# Mutating an antibody Fv against an Agathobaculum four helix bundle protein

The target is a four helix bundle protein from Agathobaculum.

Target sequence: MSQNSILLEKSLHFSVRIVKLHRLLHRHEDDLSAELLKHAAAIGSAVSCADCALSRRDLAESLNEALRETAQTEYWLRLLTLTDDVDVRTGASLLSDCTELRRLLTAAASAAN

Starting Fv, numbered sequentially along each chain: VH: EVQLQESGPSLVKPSQTLSLTCSVTGDTKPHHSRSWIRKFPGNKLEYMGYIDHEGDTYYHPSLKSRISITRDTSKNQYYLQLNSVTTEDTATYYCARDTPQYWGQGTSVTVSS VL: DIVLTQSPATLSVTPGDSVSLSCRASQSVSDFLHWYQQKSHESPRLLIKYASFRVSGIPSRFSGSGSGTDFTLSINSVETEDFGMYFCQQVSATTSTFGGGTKLEIK

Backbone model:
Amino acid sequence: MSQNSILLEKSLHFSVRIVKLHRLLHRHEDDLSAELLKHAAAIGSAVSCADCALSRRDLAESLNEALRETAQTEYWLRLLTLTDDVDVRTGASLLSDCTELRRLLTAAASAAN
Amino acid sequence: EVQLQESGPSLVKPSQTLSLTCSVTGDTKPHHSRSWIRKFPGNKLEYMGYIDHEGDTYYHPSLKSRISITRDTSKNQYYLQLNSVTTEDTATYYCARDTPQYWGQGTSVTVSS
Amino acid sequence: DIVLTQSPATLSVTPGDSVSLSCRASQSVSDFLHWYQQKSHESPRLLIKYASFRVSGIPSRFSGSGSGTDFTLSINSVETEDFGMYFCQQVSATTSTFGGGTKLEIK
Repeated sequence: MSQNSILLEKSLHFSVRIVKLHRLLHRHEDDLSAELLKHAAAIGSAVSCADCALSRRDLAESLNEALRETAQTEYWLRLLTLTDDVDVRTGASLLSDCTELRRLLTAAASAAN
Repeated sequence: EVQLQESGPSLVKPSQTLSLTCSVTGDTKPHHSRSWIRKFPGNKLEYMGYIDHEGDTYYHPSLKSRISITRDTSKNQYYLQLNSVTTEDTATYYCARDTPQYWGQGTSVTVSS
Repeated sequence: DIVLTQSPATLSVTPGDSVSLSCRASQSVSDFLHWYQQKSHESPRLLIKYASFRVSGIPSRFSGSGSGTDFTLSINSVETEDFGMYFCQQVSATTSTFGGGTKLEIK
């Protein structure tokens, strides 16, 4: 299942952006940014597991986990943006990246079923 | 509380470069994006562009060839440069943070020979 | 560019009237729509963020509703200090845009 290379690249770049954001928010004692980081990083972690899958069932399970983590990540991004902990421009940009990952993961998960 | 103050020339000749400075005090959220907005005669507002926490810039398409937004985090300042101005660039210029929720008081710039 | 069309351009009312100001987007902006008030010689003041969330310190007579393309700012029982310009702004696209404004004036 070597067709994950775009997903691996994009999920890693997204995770780097979230790590940098978490670092900034953590300086301001924002406990909720740790939840964002947890779920955002789990997207790329699950995509990495999908890249190692030995069966279509294992592949589908890993891709569905990544997809669930995009939904969690979107929730936390919206919450932090609405509370003004993340400014609206940064929130919109990261939501756009997360939505792109969700679209790619939806297509990949559908193909694996 | 965050305060923003615009400074720079009030009169600029056509074809010259308009340079404005935004000085920021009391800012506890240096990771939020910074933007420039202008208000034309006739109460029309234009979002000129912003610089995000990663240092990336995003400009209104009509200005992209002549606008530059930069920042100096050590001085807590950010800057607008608008090249090749015409009389149609006559406006009140605001710097802002967030949404924008926090606006400077504005500086009036006239472009006239 | 996402075009925001505000209507009416001018709204003449008597204090105590309740009014609604419209903002329509040329494409969906979800709930990324803000409302501002601007009085003469002042900077804009954020009233409502994300279509419906009133900013702290804004009187409860102001409320916002809508999502997608059609948005409304409501002022229940207009007071004399409410007269001025009102703008909507979309913050969905990387190139944010403002509406043309509605002038709220005394009848």

Every structure and binding outcome here comes from prediction, with no measurement behind it.

## Around target Asp87 and Arg89

The first design makes heavy-chain S33H in CDR-H1, where the serine hydrogen-bonds to target Asp87. The mutation is predicted to be damaging, so the starting Fv remains the reference, the best design so far. No reliable binding pose emerges. An imidazole ring may be too large to sit where the small hydroxyl does.

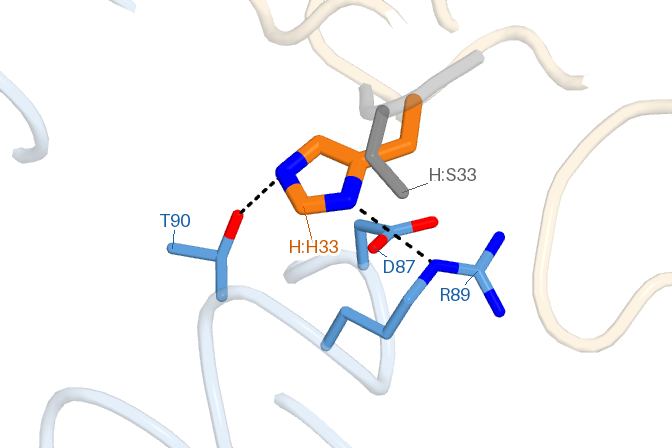
Heavy-chain S33H near target Asp87, Arg89 and Thr90, with the old side chain gray, the new one orange and the target's residues blue. In every panel, a dashed line is a polar contact in that particular model; the text counts only contacts that most of the models share.

The next design combines heavy-chain K29R with light-chain V91I/S92T. Heavy-chain Lys29 hydrogen-bonds to the backbone of target Asp84. In CDR-L3, Val91 rests on target Val88 and bonds through its backbone to Arg89, while Ser92 grazes target Ala92. The combination is predicted to boost binding and becomes the reference.

Heavy-chain Arg29 keeps the backbone bond and adds packing and a salt bridge with target Asp85. Light-chain Ile91 packs against both target Val88 and Arg89, and the backbone bonds to Arg89 move from light-chain positions 91, 93 and 94 to Thr92 and Thr95. Charge pairing and fuller packing may both help, but their shares cannot be separated.

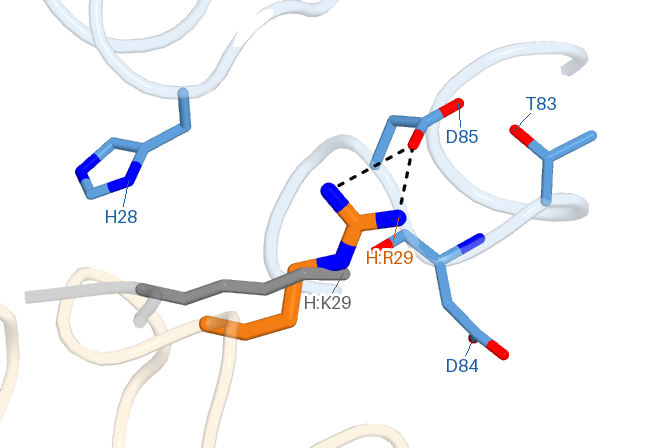
Heavy-chain K29R with target His28, Thr83, Asp84 and Asp85.

Heavy-chain Y50W is then paired with light-chain T92I/T94I. All three original residues meet target Arg89: Tyr50 packs against it, Thr92 makes a backbone hydrogen bond, and Thr94 brushes it. This design is predicted to diminish binding and is set aside. Its placement on the target is uncertain. Added bulk could crowd the arginine, though no single mutation can be blamed.

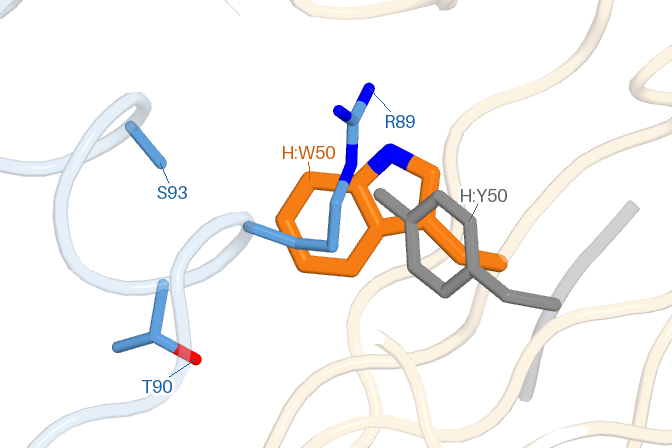
Heavy-chain Y50W with target Arg89, Thr90 and Ser93.

## CDR-H2 and the helix bearing target Arg17

Heavy-chain H53Y replaces a histidine that lies against target Leu24. It is predicted to be advantageous and is carried forward. The tyrosine packs against target Lys20, Leu21, Leu24 and Thr90 and hydrogen-bonds to the backbone of Arg17. Nearby, heavy-chain Glu54 gains a salt bridge with target Arg17, and heavy-chain Ser33 now reaches Arg89 and Thr90, although some CDR-H1 contacts with target His28 and Asp85 lapse. Tyrosine probably suits this site because its longer side chain covers nonpolar surface while its hydroxyl finds a polar partner.

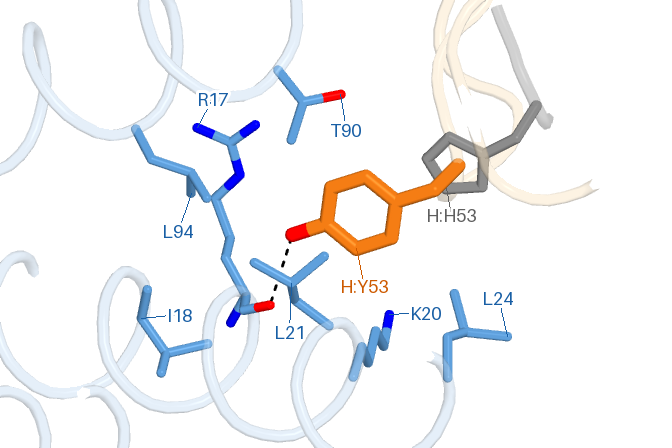
Heavy-chain H53Y among target Arg17, Lys20, Leu21, Leu24 and Thr90.

Heavy-chain S33N/E54D alters two of those neighbors. Ser33 bonds to target Asp87 and Thr90 and packs on Arg89, while Glu54 pairs with Arg17. The prediction is strongly damaging, and the reference stands. The model cannot settle on a bound arrangement. Asparagine is bulkier than serine and aspartate has less reach than glutamate, so either could upset the polar contacts.

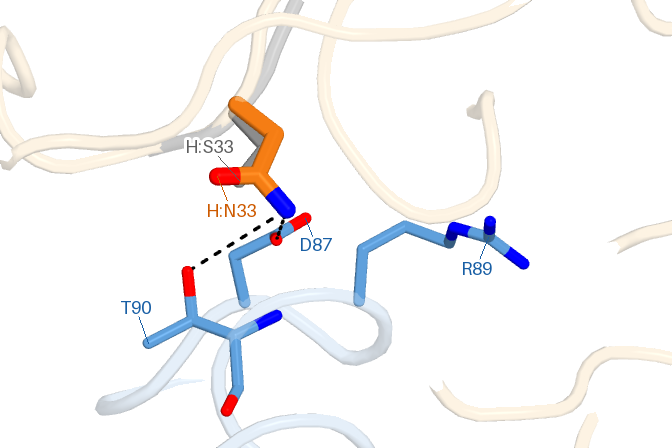
Heavy-chain S33N beside target Asp87, Arg89 and Thr90.

## The CDR-L3 and CDR-H1 contacts

Light-chain A93G removes a methyl group from a residue that only skims target Arg89, Ala92, Ser93 and Ser96. Predicted to boost binding, this design takes over as the reference. The glycine backbone hydrogen-bonds to target Arg89 and to the backbone of target Ser93. Heavy-chain Glu54 also gains a salt bridge with target Lys20, while heavy-chain Tyr47 loses a bond to Arg89. Glycine's small size and flexibility likely let the loop approach the helix more closely.

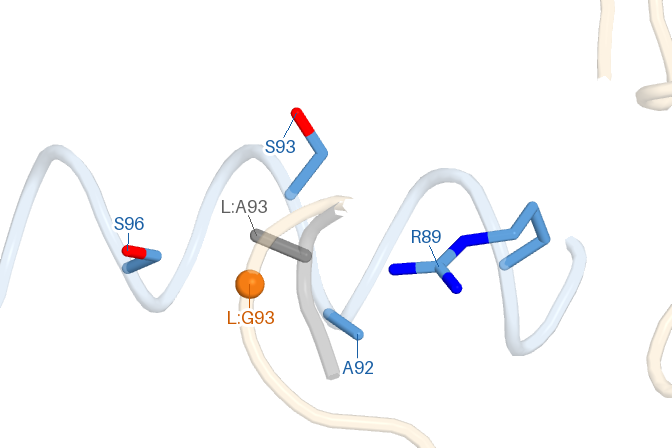
Light-chain A93G facing target Arg89, Ala92, Ser93 and Ser96.

In heavy-chain H31Y/H32N, the outgoing His31 packs on target Leu24 and Leu25, and His32 packs on Asp87 and bonds to the backbone of Asp85. The pair is predicted to be advantageous, and both mutations join the reference. Tyr31 covers the leucines and also target His28. Asn32 still lies against Asp87 but lacks the bond to the Asp85 backbone, which heavy-chain Arg29 now makes. Light-chain His34 also comes to touch target Val88. Broader aromatic packing is a plausible cause, but neither mutation is tested alone.

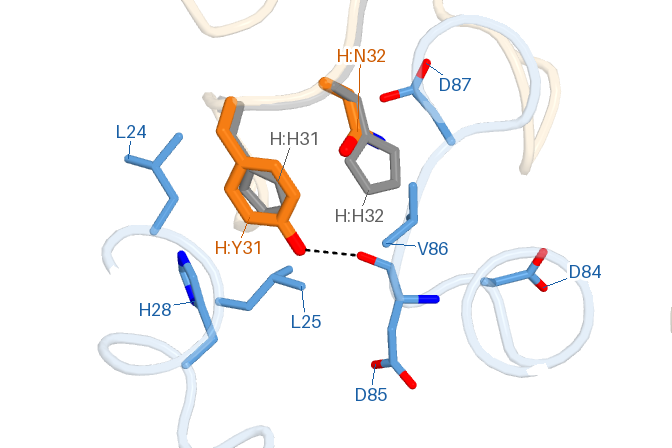
Heavy-chain H31Y/H32N with target Leu24, Leu25, His28, Asp85 and Asp87.

Light-chain I91M changes the isoleucine that packs on target Val88 and Arg89. It is predicted to diminish binding, so isoleucine stays. Methionine touches the same residues, but light-chain His34 loses its contact with Val88. A compact, branched side chain may fit this space better than a long, flexible one.

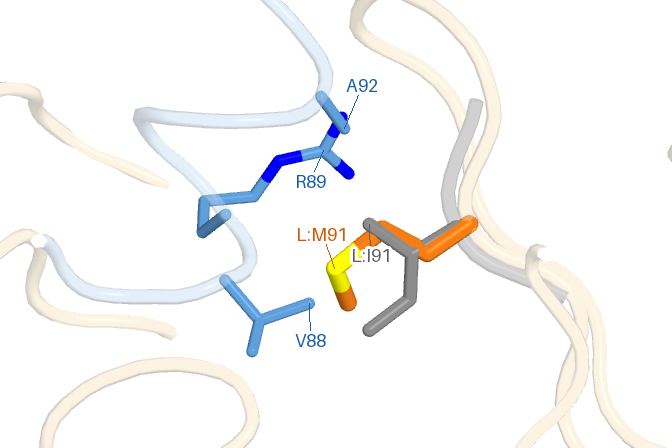
Light-chain I91M beside target Val88, Arg89 and Ala92.

Heavy-chain T28S trims a threonine whose backbone hydrogen-bonds to target His28. The mutation is predicted to be tolerated, with essentially no change, and the reference keeps its threonine. Ser28 has no consistent target contact, and light-chain His34 again leaves target Val88. Neither contact seems essential in itself.

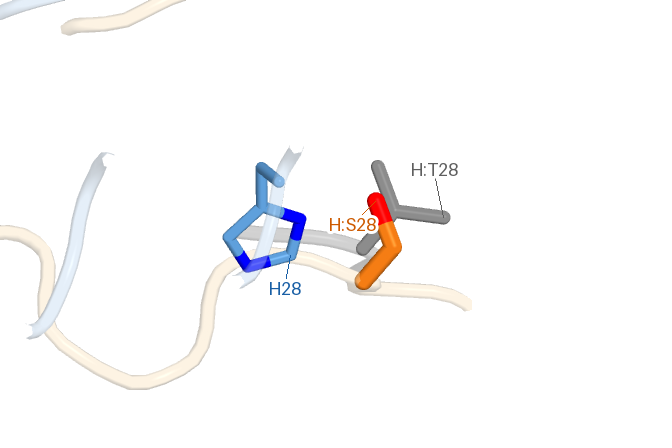
Heavy-chain T28S next to target His28.

## Side chains facing target Leu82, Val88 and Arg89

Heavy-chain Y50E puts an acid in place of the ring that packs on target Arg89. Binding is predicted to diminish sharply, and the mutation is dropped. Glu50 does form a salt bridge with Arg89 and still packs against it, joined by heavy-chain Tyr58. However, heavy-chain Glu54 loses its packing and salt bridge with target Lys20. The new charge pair may not repay the cost of stripping water from a carboxylate and giving up the ring. Opposite charges alone do not guarantee a gain.

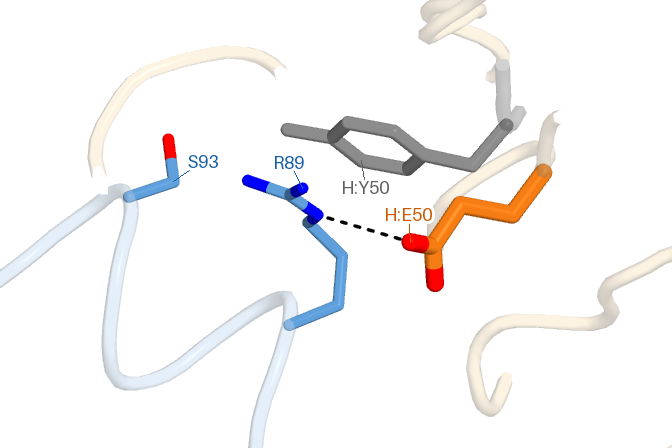
Heavy-chain Y50E with target Arg89 and Ser93.

Light-chain I91W returns to the isoleucine resting on target Val88 and Arg89. It is predicted to be severely damaging and is not kept. No dependable pose is found. Together with the methionine result, this suggests a confined space that a rigid indole would overfill.

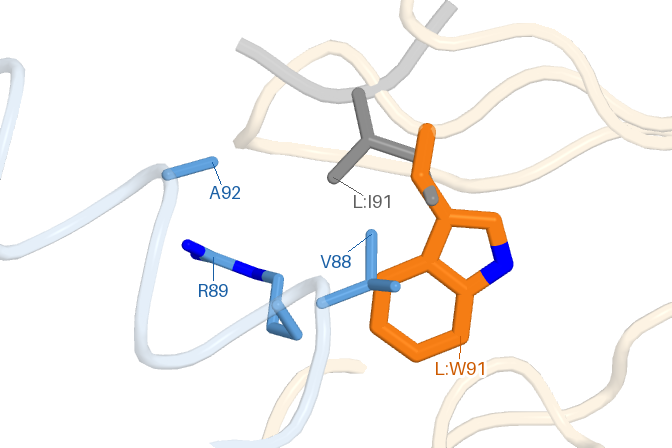
Light-chain I91W near target Val88, Arg89 and Ala92.

In CDR-L2, light-chain Y50L replaces a tyrosine that hydrogen-bonds to target Thr81 and packs on Thr81, Leu82 and Val88. Leucine is predicted to be tolerated, performing about as well without displacing the reference. It gives up Thr81 but keeps Leu82 and Val88, while light-chain Phe32 gains contact with target Ala92. Nonpolar coverage appears to matter more here than the hydroxyl.

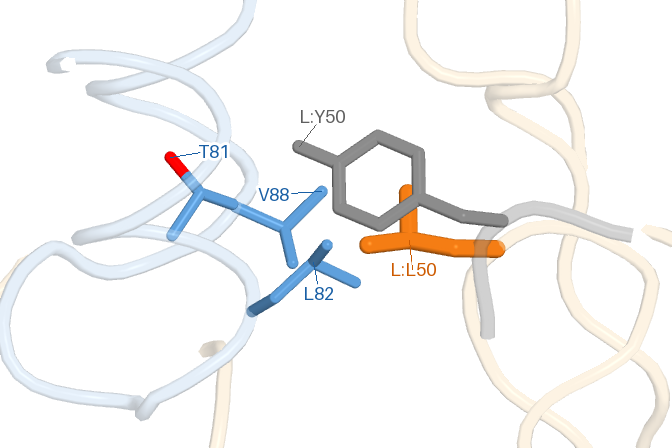
Light-chain Y50L against target Thr81, Leu82 and Val88.

## CDR-H1 and the patch at target Leu24

Heavy-chain Y31E/S33N changes the tyrosine covering target Leu24, Leu25 and His28, along with the serine that meets Asp87, Arg89 and Thr90. This design is predicted to be highly damaging, leaving the reference unchanged. The Fv shifts on the target: Glu31 only grazes Leu24, and Asn33 retains just the bond to Thr90. Heavy-chain Arg29 loses its bonds to target Asp85, and heavy-chain Asp52 its salt bridge with Arg17. A charged group is a poor match for leucines, but asparagine may be responsible too, as it also appears in the earlier S33N/E54D design.

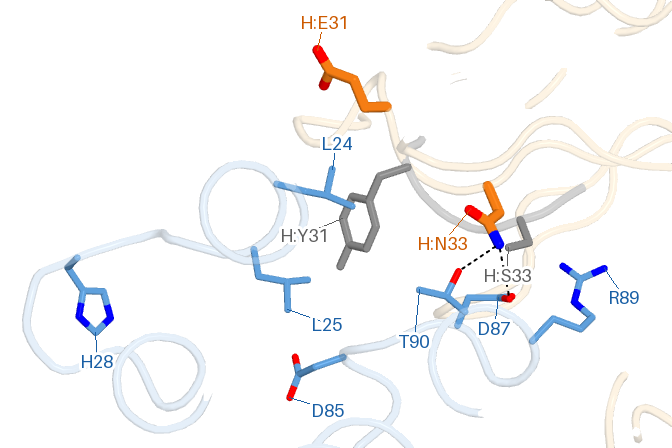
Heavy-chain Y31E/S33N with target Leu24, Leu25, His28, Asp87, Arg89 and Thr90.

Another design joins heavy-chain Y31F to light-chain F32L/S96R. Tyr31 covers the same patch, Phe32 packs on target Leu95, and light-chain Ser96 lightly contacts target Arg89. The set is predicted to diminish binding greatly and is discarded. It yields no trustworthy pose. Placing an arginine near target Arg89 could cause repulsion or crowding, and leucine may cover Leu95 less well, so this result says little about phenylalanine at heavy-chain position 31.

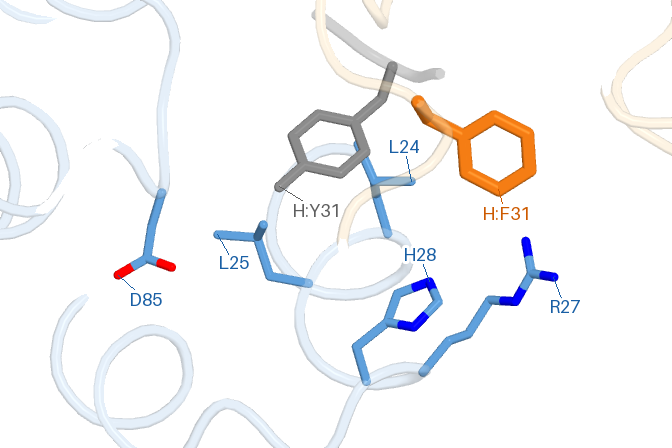
Heavy-chain Y31F with target Leu24, Leu25, Arg27, His28 and Asp85.

Heavy-chain T28E/Y31T replaces both the threonine whose backbone bonds to target His28 and the tyrosine spanning Leu24, Leu25 and His28. The predicted effect is very damaging, and neither mutation is kept. Glu28 finds no lasting partner, and Thr31 reaches only Leu24. Heavy-chain Tyr47 gains contacts with target Arg89, but heavy-chain Ser33 stops packing there and Glu54 lets go of target Lys20. Since serine is tolerated at position 28, the missing ring is the likelier cause, though glutamate may carry its own cost.

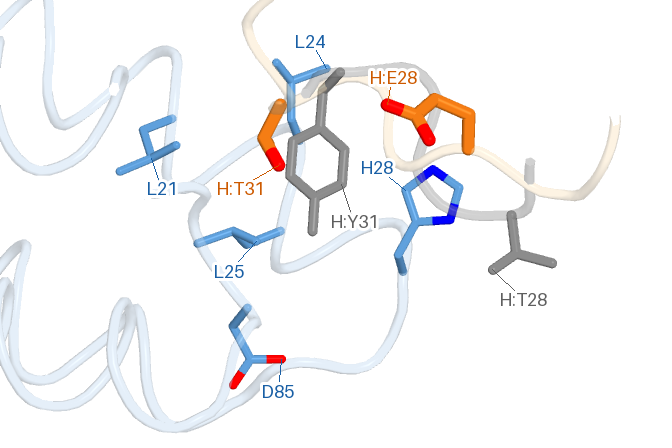
Heavy-chain T28E/Y31T with target Leu21, Leu24, Leu25, His28 and Asp85.

## What this target wants from a binder

The best design overall carries heavy-chain K29R/H31Y/H32N/H53Y and light-chain V91I/S92T/A93G. It is predicted to bind far better than the starting Fv, with a confidently modelled interface.

Its sequence: VH: EVQLQESGPSLVKPSQTLSLTCSVTGDTRPYNSRSWIRKFPGNKLEYMGYIDYEGDTYYHPSLKSRISITRDTSKNQYYLQLNSVTTEDTATYYCARDTPQYWGQGTSVTVSS VL: DIVLTQSPATLSVTPGDSVSLSCRASQSVSDFLHWYQQKSHESPRLLIKYASFRVSGIPSRFSGSGSGTDFTLSINSVETEDFGMYFCQQITGTTSTFGGGTKLEIK

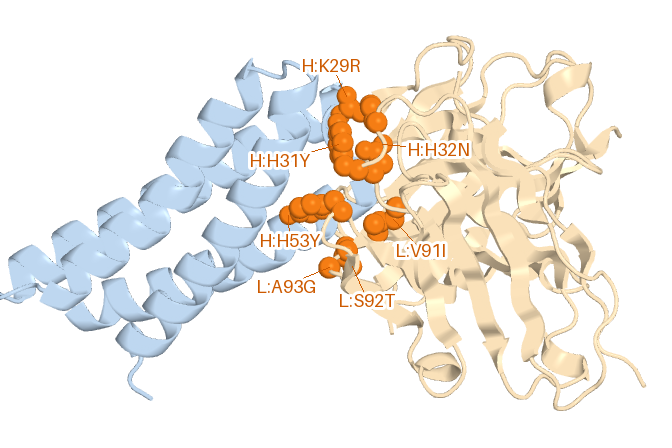
The final complex, with the target pale blue, the binder pale orange and the side chains that differ from the start as orange spheres.

The predictions favor aromatic cover along the target helix from Lys20 to His28, supplied by tyrosines at heavy-chain positions 53 and 31. Only the gain at 53 is isolated. Complementary charges flank this packing: heavy-chain Asp52 and Glu54 meet target Arg17, Glu54 also meets Lys20, and Arg29 meets Asp85. Light-chain Asp31 and Lys49, never mutated, pair with target Arg78 and Asp84.

Around target Asp87, Val88 and Arg89, the models prefer a close fit: a small serine at heavy-chain 33, tyrosine at heavy-chain 50, a compact isoleucine at light-chain 91, and glycine at light-chain 93 to allow backbone hydrogen bonds. There is more freedom at light-chain 50, where tyrosine or leucine covers target Leu82 and Val88, and at heavy-chain 28, which accepts threonine or serine.

The predictions argue against larger residues at heavy-chain 33, longer or bulkier ones at light-chain 91, and trading heavy-chain Tyr50 for an acid. Less certainly, because those mutations come in combinations, they also disfavor small or charged residues at heavy-chain 31 and extra bulk or positive charge beside target Arg89.